Designing a nanobody against a bacterial DUF2023 domain-containing protein

An arginine projects from a helix of the target, a bacterial DUF2023 domain-containing protein, beside a largely hydrophobic strand. Nothing here was measured: all structures and effects on binding are computed predictions.

Target: MELFKNLIYEYKKGMRDLALYTCESDLVEEFIIILEKMKIQYLFINLPKNKSNLFFGNPFCLEIVRRFSNKELSKLSPYEDFILGIMLGYSRNEQYHRVLSRI

Starting nanobody: QVQLQESGGGLVQAGDSLRLSCAASGRTVIPALMGWFRQAPGKEREFVAASATGSIIADSVKGRFTISRNNAKNTVYLQMNSLKPEDTAVYYCVAAELYRPETSESEEGFDYWGQGTQVTVSS

Co-folded model of the target and the binder:
């Protein structure tokens, strides 16, 4: 819960455009209730082993994620993976090296 | 692609109840918002209800209709009580993968539409 609320704080302050929070699938409703009360856009994806990826933030970032070719992030194309890493605010230099090593 | 399959429509008498169901299938992304629109003969489509974790009910049916959802089955239900002849319409199931609070009652807020199911209420 503390990590999740920090992601919301960073988004509301303009420090990140897109957040990803991974939780147990049976707990995801608790988190989406919070996002709905705050009128924050989101989507979530159920994964194996009772896990869910909850994306929230900028509507354009969410639409890009919704259009990805695969629900499993490990199976994204190198360019999709790069786009995601940039949107999530990961180290840009690491993302440049990562995508170039995979194409 | 999300595919929506409505069921439960039919012909009923005024004052009766009817329960519509809609199941979503296709991609593994769970629709954040599911709901219902309706279109009466000669009229524009109008919002009826939508469900995320809470419910949104159109004023014209508030107190008579309720919406509920079973996420395990990816299914939304519209319980229609005290039906009136003016409720006669084709009822369309709708879904959106993203929760878009600003358009949750607008046609533009929904990405997927069912084929529709006829509800006819005779006097």
């Amino acid at each position: 819960m503390e990590l999740f609320k920090n992601l919301i704080y960073e988004y509301k302050k303009g420090m990140r455009d897109l957040a990803l929070y991974t939780c147990e699938s049976d707990l995801v409703e608790e988190f989406i209730i919070i996002l709905e009360k705050m009128k924050i856009q989101y989507l979530f994806i159920n994964l194996p082993k009772n896990k869910s990826n909850l994306f929230f933030g900028n509507p354009f970032c969410l639409e890009i994620v919704r259009r990805f070719s695969n629900k499993e992030l490990s199976k994204l194309s190198p360019y999709e993976d790069f786009i995601l890493g940039i949107m999530l605010g990961y180290s840009r230099n690491e993302q440049y090296h990562r995508v170039l090593s995979r194409i | 692609q999300v595919q929506l399959q409505e069921s439960g429509g039919g012909l009923v008498q005024a004052g009766d109840s009817l329960r519509l169901s809609c199941a979503a299938s296709g991609r593994t992304v769970i629709p954040a918002l599911m709901g219902w629109f309706r279109q009466a003969p000669g009229k524009e489509r109008e919002f009826v209800a939508a469900s995320a974790t809470g419910s949104i009910i159109a004023d014209s049916v508030k107190g008579r209709f309720t919406i509920s959802r079973n996420n395990a089955k990816n299914t939304v239900y519209l319980q229609m009580n005290s039906l009136k002849p003016e409720d006669t319409a084709v009822y369309y199931c709708v879904a959106a993968e993203l929760y878009r609070p600003e358009t949750s009652e607008s046609e533009e807020g929904f990405d997927y539409w069912g084929q529709g199911t006829q509800v006819t209420v005779s006097s």

Numbering is sequential along each chain, not by an antibody scheme. Residues belong to the nanobody unless marked as the target's, like that arginine, target R66. Each variant is compared with its parent, the best design so far, which stays unless a replacement is stated.

1. Problem: T28 grazes target N46 and K71, A32 meets target Y42, and R100 contacts target Q41 and E63. Keep T28D/A32W/R100Q, cut it, or stay indifferent? Solution: Cut; predicted binding worsens greatly. No reliable pose emerges. Tryptophan may overcrowd alanine's spot, though its effect is not isolated.

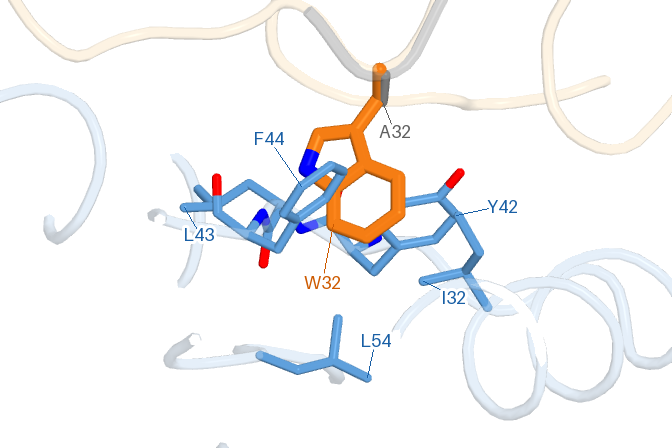
A32W laid onto the parent's pose near target Y42 and F44, with the old side chain gray, the new orange and the target blue. These views use one predicted model apiece and draw its polar contacts as dashes; the text goes by what most predictions agree on, which may be fewer bonds.

2. Problem: T28 skims the target, I30 lies against target F44, and E97 salt-bridges target R66. Is T28Y/I30L/E97P likely to strengthen binding? Solution: No, it is predicted to weaken it severely. Placement becomes uncertain, perhaps because proline removes the charge pair and constrains CDR3.

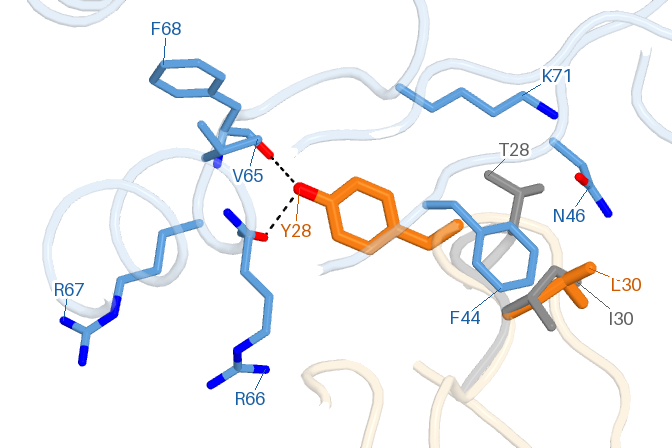
T28Y/I30L near target F44, N46 and K71.

3. Problem: R27 has no lasting contact, while R100 touches target Q41, pairs with target E63 and sits near target R66. What does R27Y/R100D do to the interaction? Solution: Nothing notable; the modelled interaction holds. Y27 stays free and D100 still touches target Q41. Losing the salt bridge may be offset by ending repulsion from target R66.

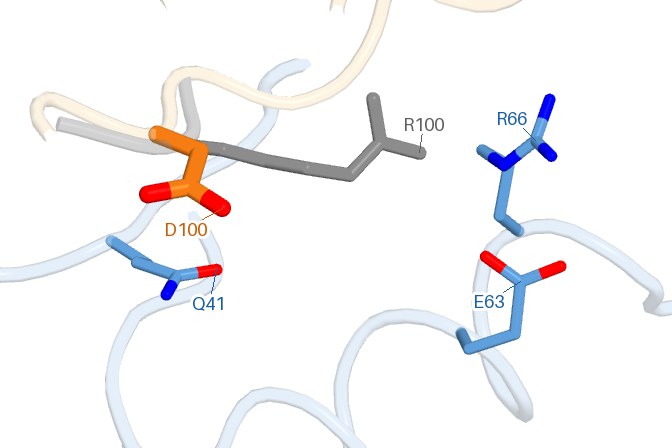
R100D with target Q41, E63 and R66.

4. Problem: T28 brushes target N46 and K71; T53 contacts target I32, I33 and E36. Would T28Y/T53V be preferred over the parent? Solution: Yes, it is predicted to bind better and becomes the parent. Y28 rests against target I45, N70 and K71 and hydrogen-bonds to target F68's backbone. V53 loses threonine's hydrogen bond to target E36, keeps the backbone one, and meets target E29, I32 and I33. Better nonpolar packing at either position could explain the gain.

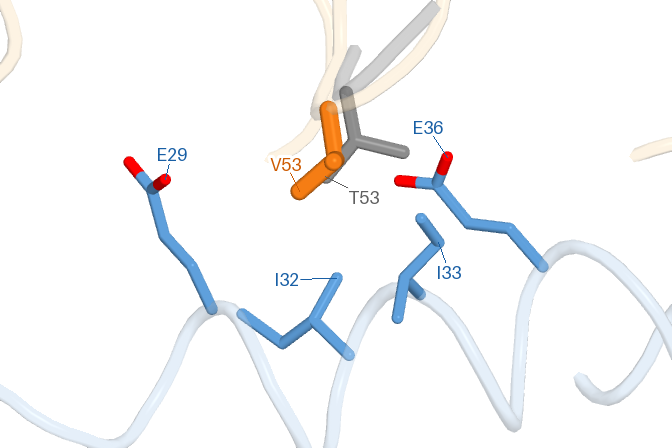
T53V with target E29, I32, I33 and E36.

5. Problem: I56 makes no stable contact, and L98 nestles against target L43, L62 and R66. Is I56T/L98I an upgrade or a downgrade? Solution: A predicted upgrade, and the new parent. T56 stays free, I98 keeps the same neighbors, and R100 recovers its salt bridge to target E63. Isoleucine's branching may set the loop better, but the contacts leave the cause unclear.

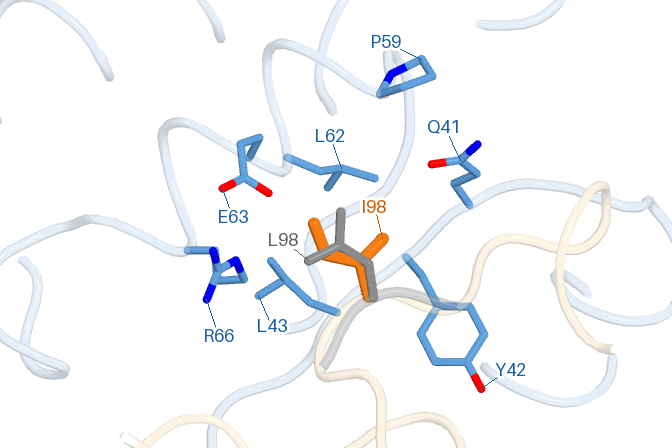
L98I with target L43, L62 and R66.

6. Problem: Y28 bonds to target F68, V29 touches target L43 and I45, and R100 pairs with target E63. Would Y28N/V29P/R100L mature affinity? Solution: No, predicted affinity erodes sharply. The nanobody shifts pose, putting P29 against target N46, L47 and K71, while N28 and L100 make only glancing contact. Losing the ring and stiffening CDR1 may dislodge it.

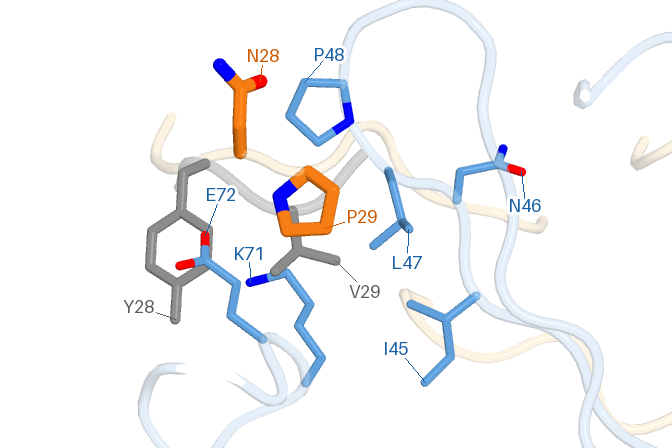
Y28N/V29P near target N46, L47 and K71, with the parent laid onto the variant's pose.

7. Problem: Y28 hydrogen-bonds to target F68, and Y112 to target R66. What is the call on Y28F/Y112F: keep, cut, or indifferent? Solution: Indifferent; computed binding is flat. Both bonds vanish, but F28 lies against target I45, S69, N70 and K71, suggesting that the ring matters more than its hydroxyl.

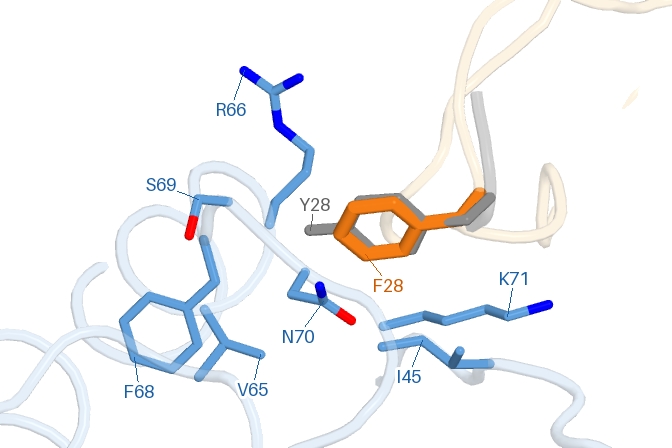
Y28F with target I45, F68, N70 and K71.

8. Problem: Y28 covers target I45, N70 and K71; Y99 contacts target E36 and pairs backbones with target Y42. Is Y28H/Y99T likely to strengthen binding? Solution: No, much weaker binding is expected. No dependable pose forms, possibly because both smaller residues surrender packing surface.

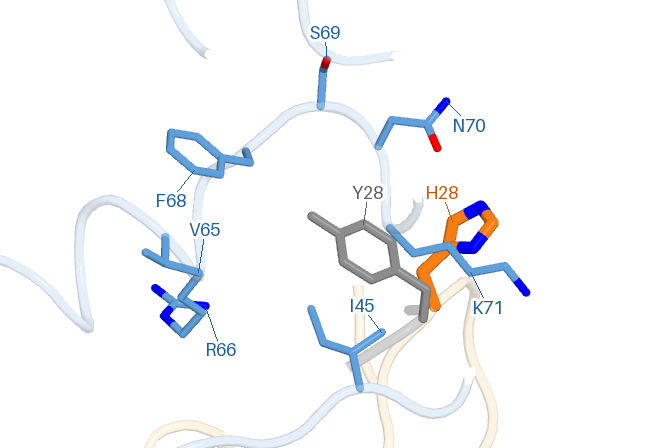
Y28H laid onto the parent's pose near target I45 and K71.

9. Problem: V53 sits against target E29, I32 and I33, and E97 pairs with target R66. What does V53N/E97R do to the interaction? Solution: It greatly loosens the predicted interaction, leaving the pose unresolved. Arginine probably repels target R66, and polar asparagine may suit the isoleucines poorly.

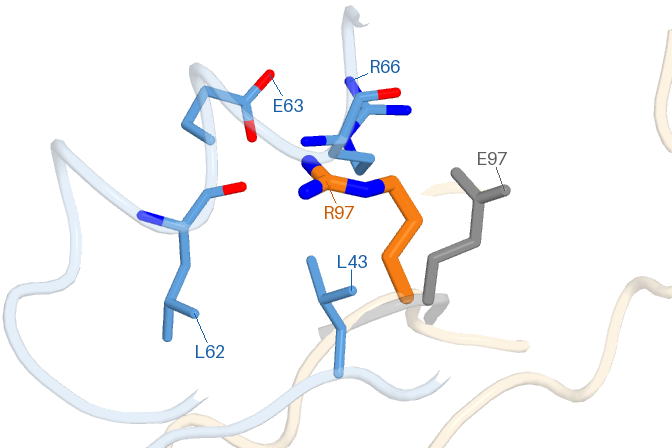
E97R laid onto the parent's pose near target R66.

10. Problem: V29 touches target L43 and I45, and E97 salt-bridges target R66. Would V29W/E97D be preferred over the parent? Solution: No; neither is predicted to bind better. D97 keeps the bridge and W29 adds target F44, F55, V65 and R66, but Y28 leaves target I45, perhaps cancelling the gain.

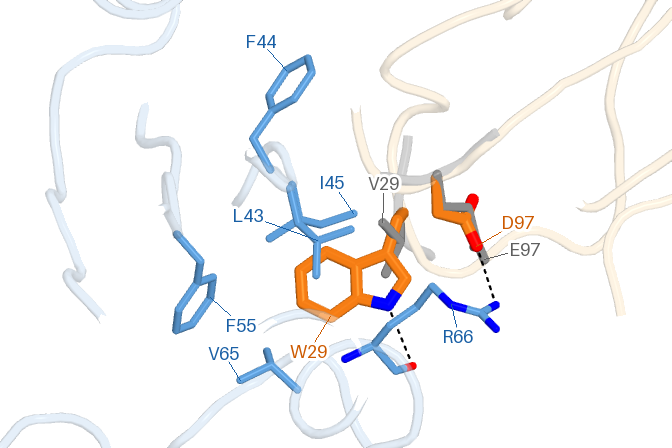
V29W/E97D with target L43, I45, F55 and R66.

11. Problem: I30 meets target F44 and N46, I98 target L43, L62 and R66, and Y99 target E36 and Y42. Is I30N/I98T/Y99F an upgrade or a downgrade? Solution: A steep predicted downgrade, with no trustworthy pose. Placing two polar side chains on greasy surfaces is a plausible cause, though the lost hydroxyl may contribute.

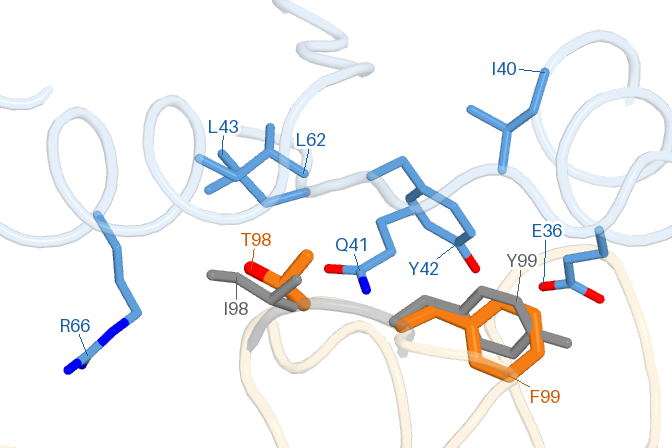
I98T/Y99F laid onto the parent's pose near target Y42, L43 and L62.

12. Problem: A32 touches target Y42, R100 pairs with target E63, and Y112 bonds to target R66. Would A32L/R100A/Y112E mature affinity? Solution: No, computed affinity falls heavily. The complex cannot be placed reliably; crowding at position 32 and lost polar contacts are both candidates.

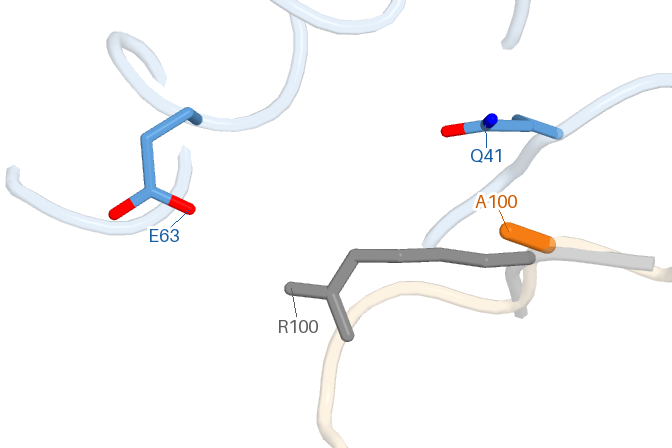
R100A laid onto the parent's pose near target Q41 and E63.

13. Problem: Y28 lies along target I45, N70 and K71, and R100 engages target Q41 and E63. Keep Y28K/R100L, cut it, or stay indifferent? Solution: Cut; predicted binding worsens. K28 only skims the surface, and L100 retains target Q41 without the salt bridge. Since variant 3 tolerates losing that bridge, the missing ring is the likelier cause.

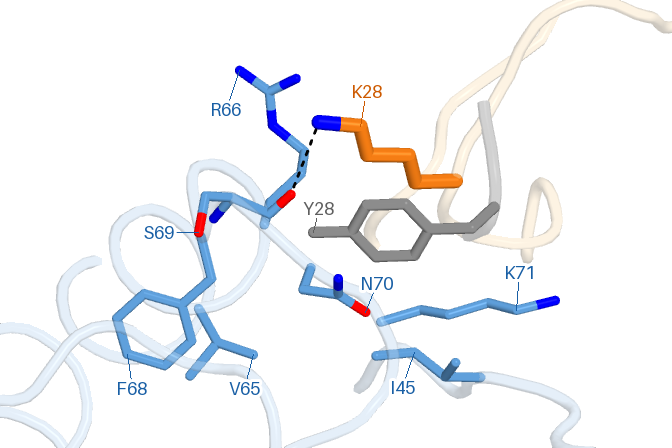
Y28K with target I45, F68, S69 and K71.

14. Problem: A52 grazes target E36 and Y42; I98 contacts target L43, L62 and R66. Is A52Y/I98V likely to strengthen binding? Solution: No, modelled binding is far weaker. Y52 presses on target E36, G54 loses its bond to that residue, and V98 no longer reaches target R66. Crowded CDR2 and underfilled CDR3 may both matter.

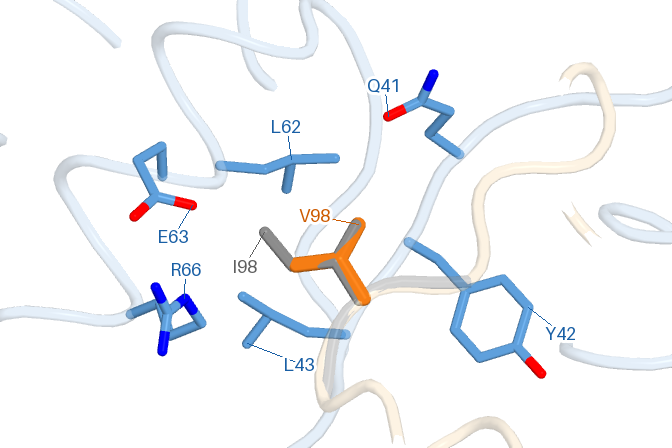
I98V with target L43, L62 and R66.

15. Problem: Y28 spans target I45, N70 and K71, and I30 touches target F44 and N46. What does Y28N/I30K do to the interaction? Solution: It loosens the predicted interaction drastically. N28 retains only target K71, K30 only target F44, and V29 leaves target L43, suggesting that CDR1 needs its hydrophobic bulk.

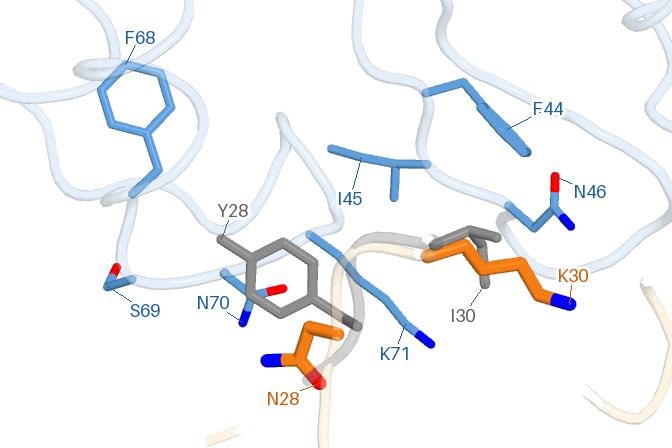
Y28N/I30K with target F44, I45 and K71.

16. Problem: V29 meets target L43 and I45, while E105 and D111 lack persistent contacts. Would V29I/E105R/D111G be preferred over the parent? Solution: Yes, it is expected to bind better and becomes the parent. I29 also reaches target R66, and S55 gains hydrogen bonds to target E36. The larger side chain may fit more snugly, although R105 and G111, still out of contact, could act through charge or loop shape.

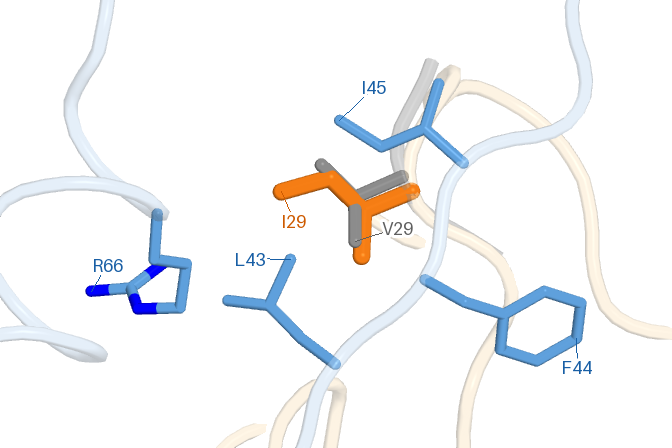
V29I with target L43, I45 and R66.

17. Problem: A32 rests on target Y42, and E97 pairs with target R66. Is A32P/E97D an upgrade or a downgrade? Solution: A large predicted downgrade. Both contacts survive, but R27 and Y28 lose their hydrogen bonds to the target backbone. Because variant 10 tolerates E97D, proline distorting CDR1 is the likelier explanation.

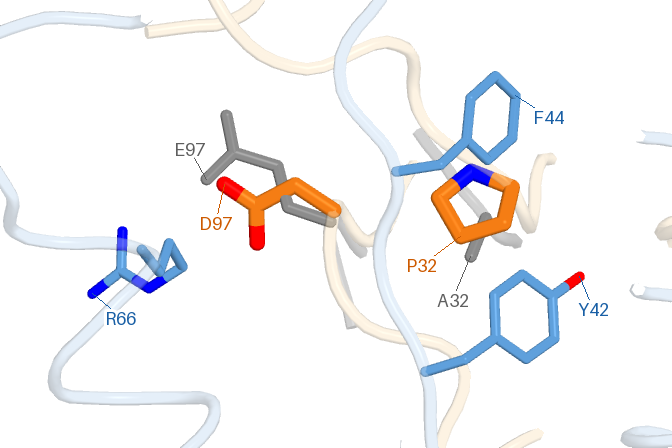
A32P/E97D with target Y42, F44 and R66.

The best design is variant 16, which carries T28Y/V29I/T53V/I56T/L98I/E105R/D111G and is predicted to bind far better than the start, with a confidently modelled interface.

Final nanobody: QVQLQESGGGLVQAGDSLRLSCAASGRYIIPALMGWFRQAPGKEREFVAASAVGSTIADSVKGRFTISRNNAKNTVYLQMNSLKPEDTAVYYCVAAEIYRPETSRSEEGFGYWGQGTQVTVSS

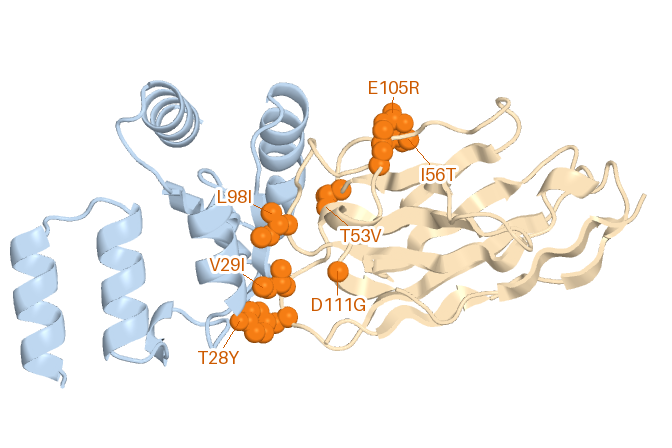
The final complex, target pale blue and nanobody pale orange, with side chains that differ from the start as orange spheres.

The predictions favor hydrophobic cover along the target's Y42 to I45 strand, aligned by backbone hydrogen bonds from nanobody I30 and Y99. In the nanobody, that means aromatic rings at 28 and 99, branched nonpolar residues at 29, 30, 53 and 98, and an acid at 97 facing target R66. CDR2 adds hydrogen bonds to target E36, while the charge at 100 appears negotiable.

They disfavor variants with polar replacements at 28, 30 or 98, bulk at 32 or 52, proline at 29 or 32, or no acid at 97. Because every variant combines substitutions, each of these preferences remains an inference.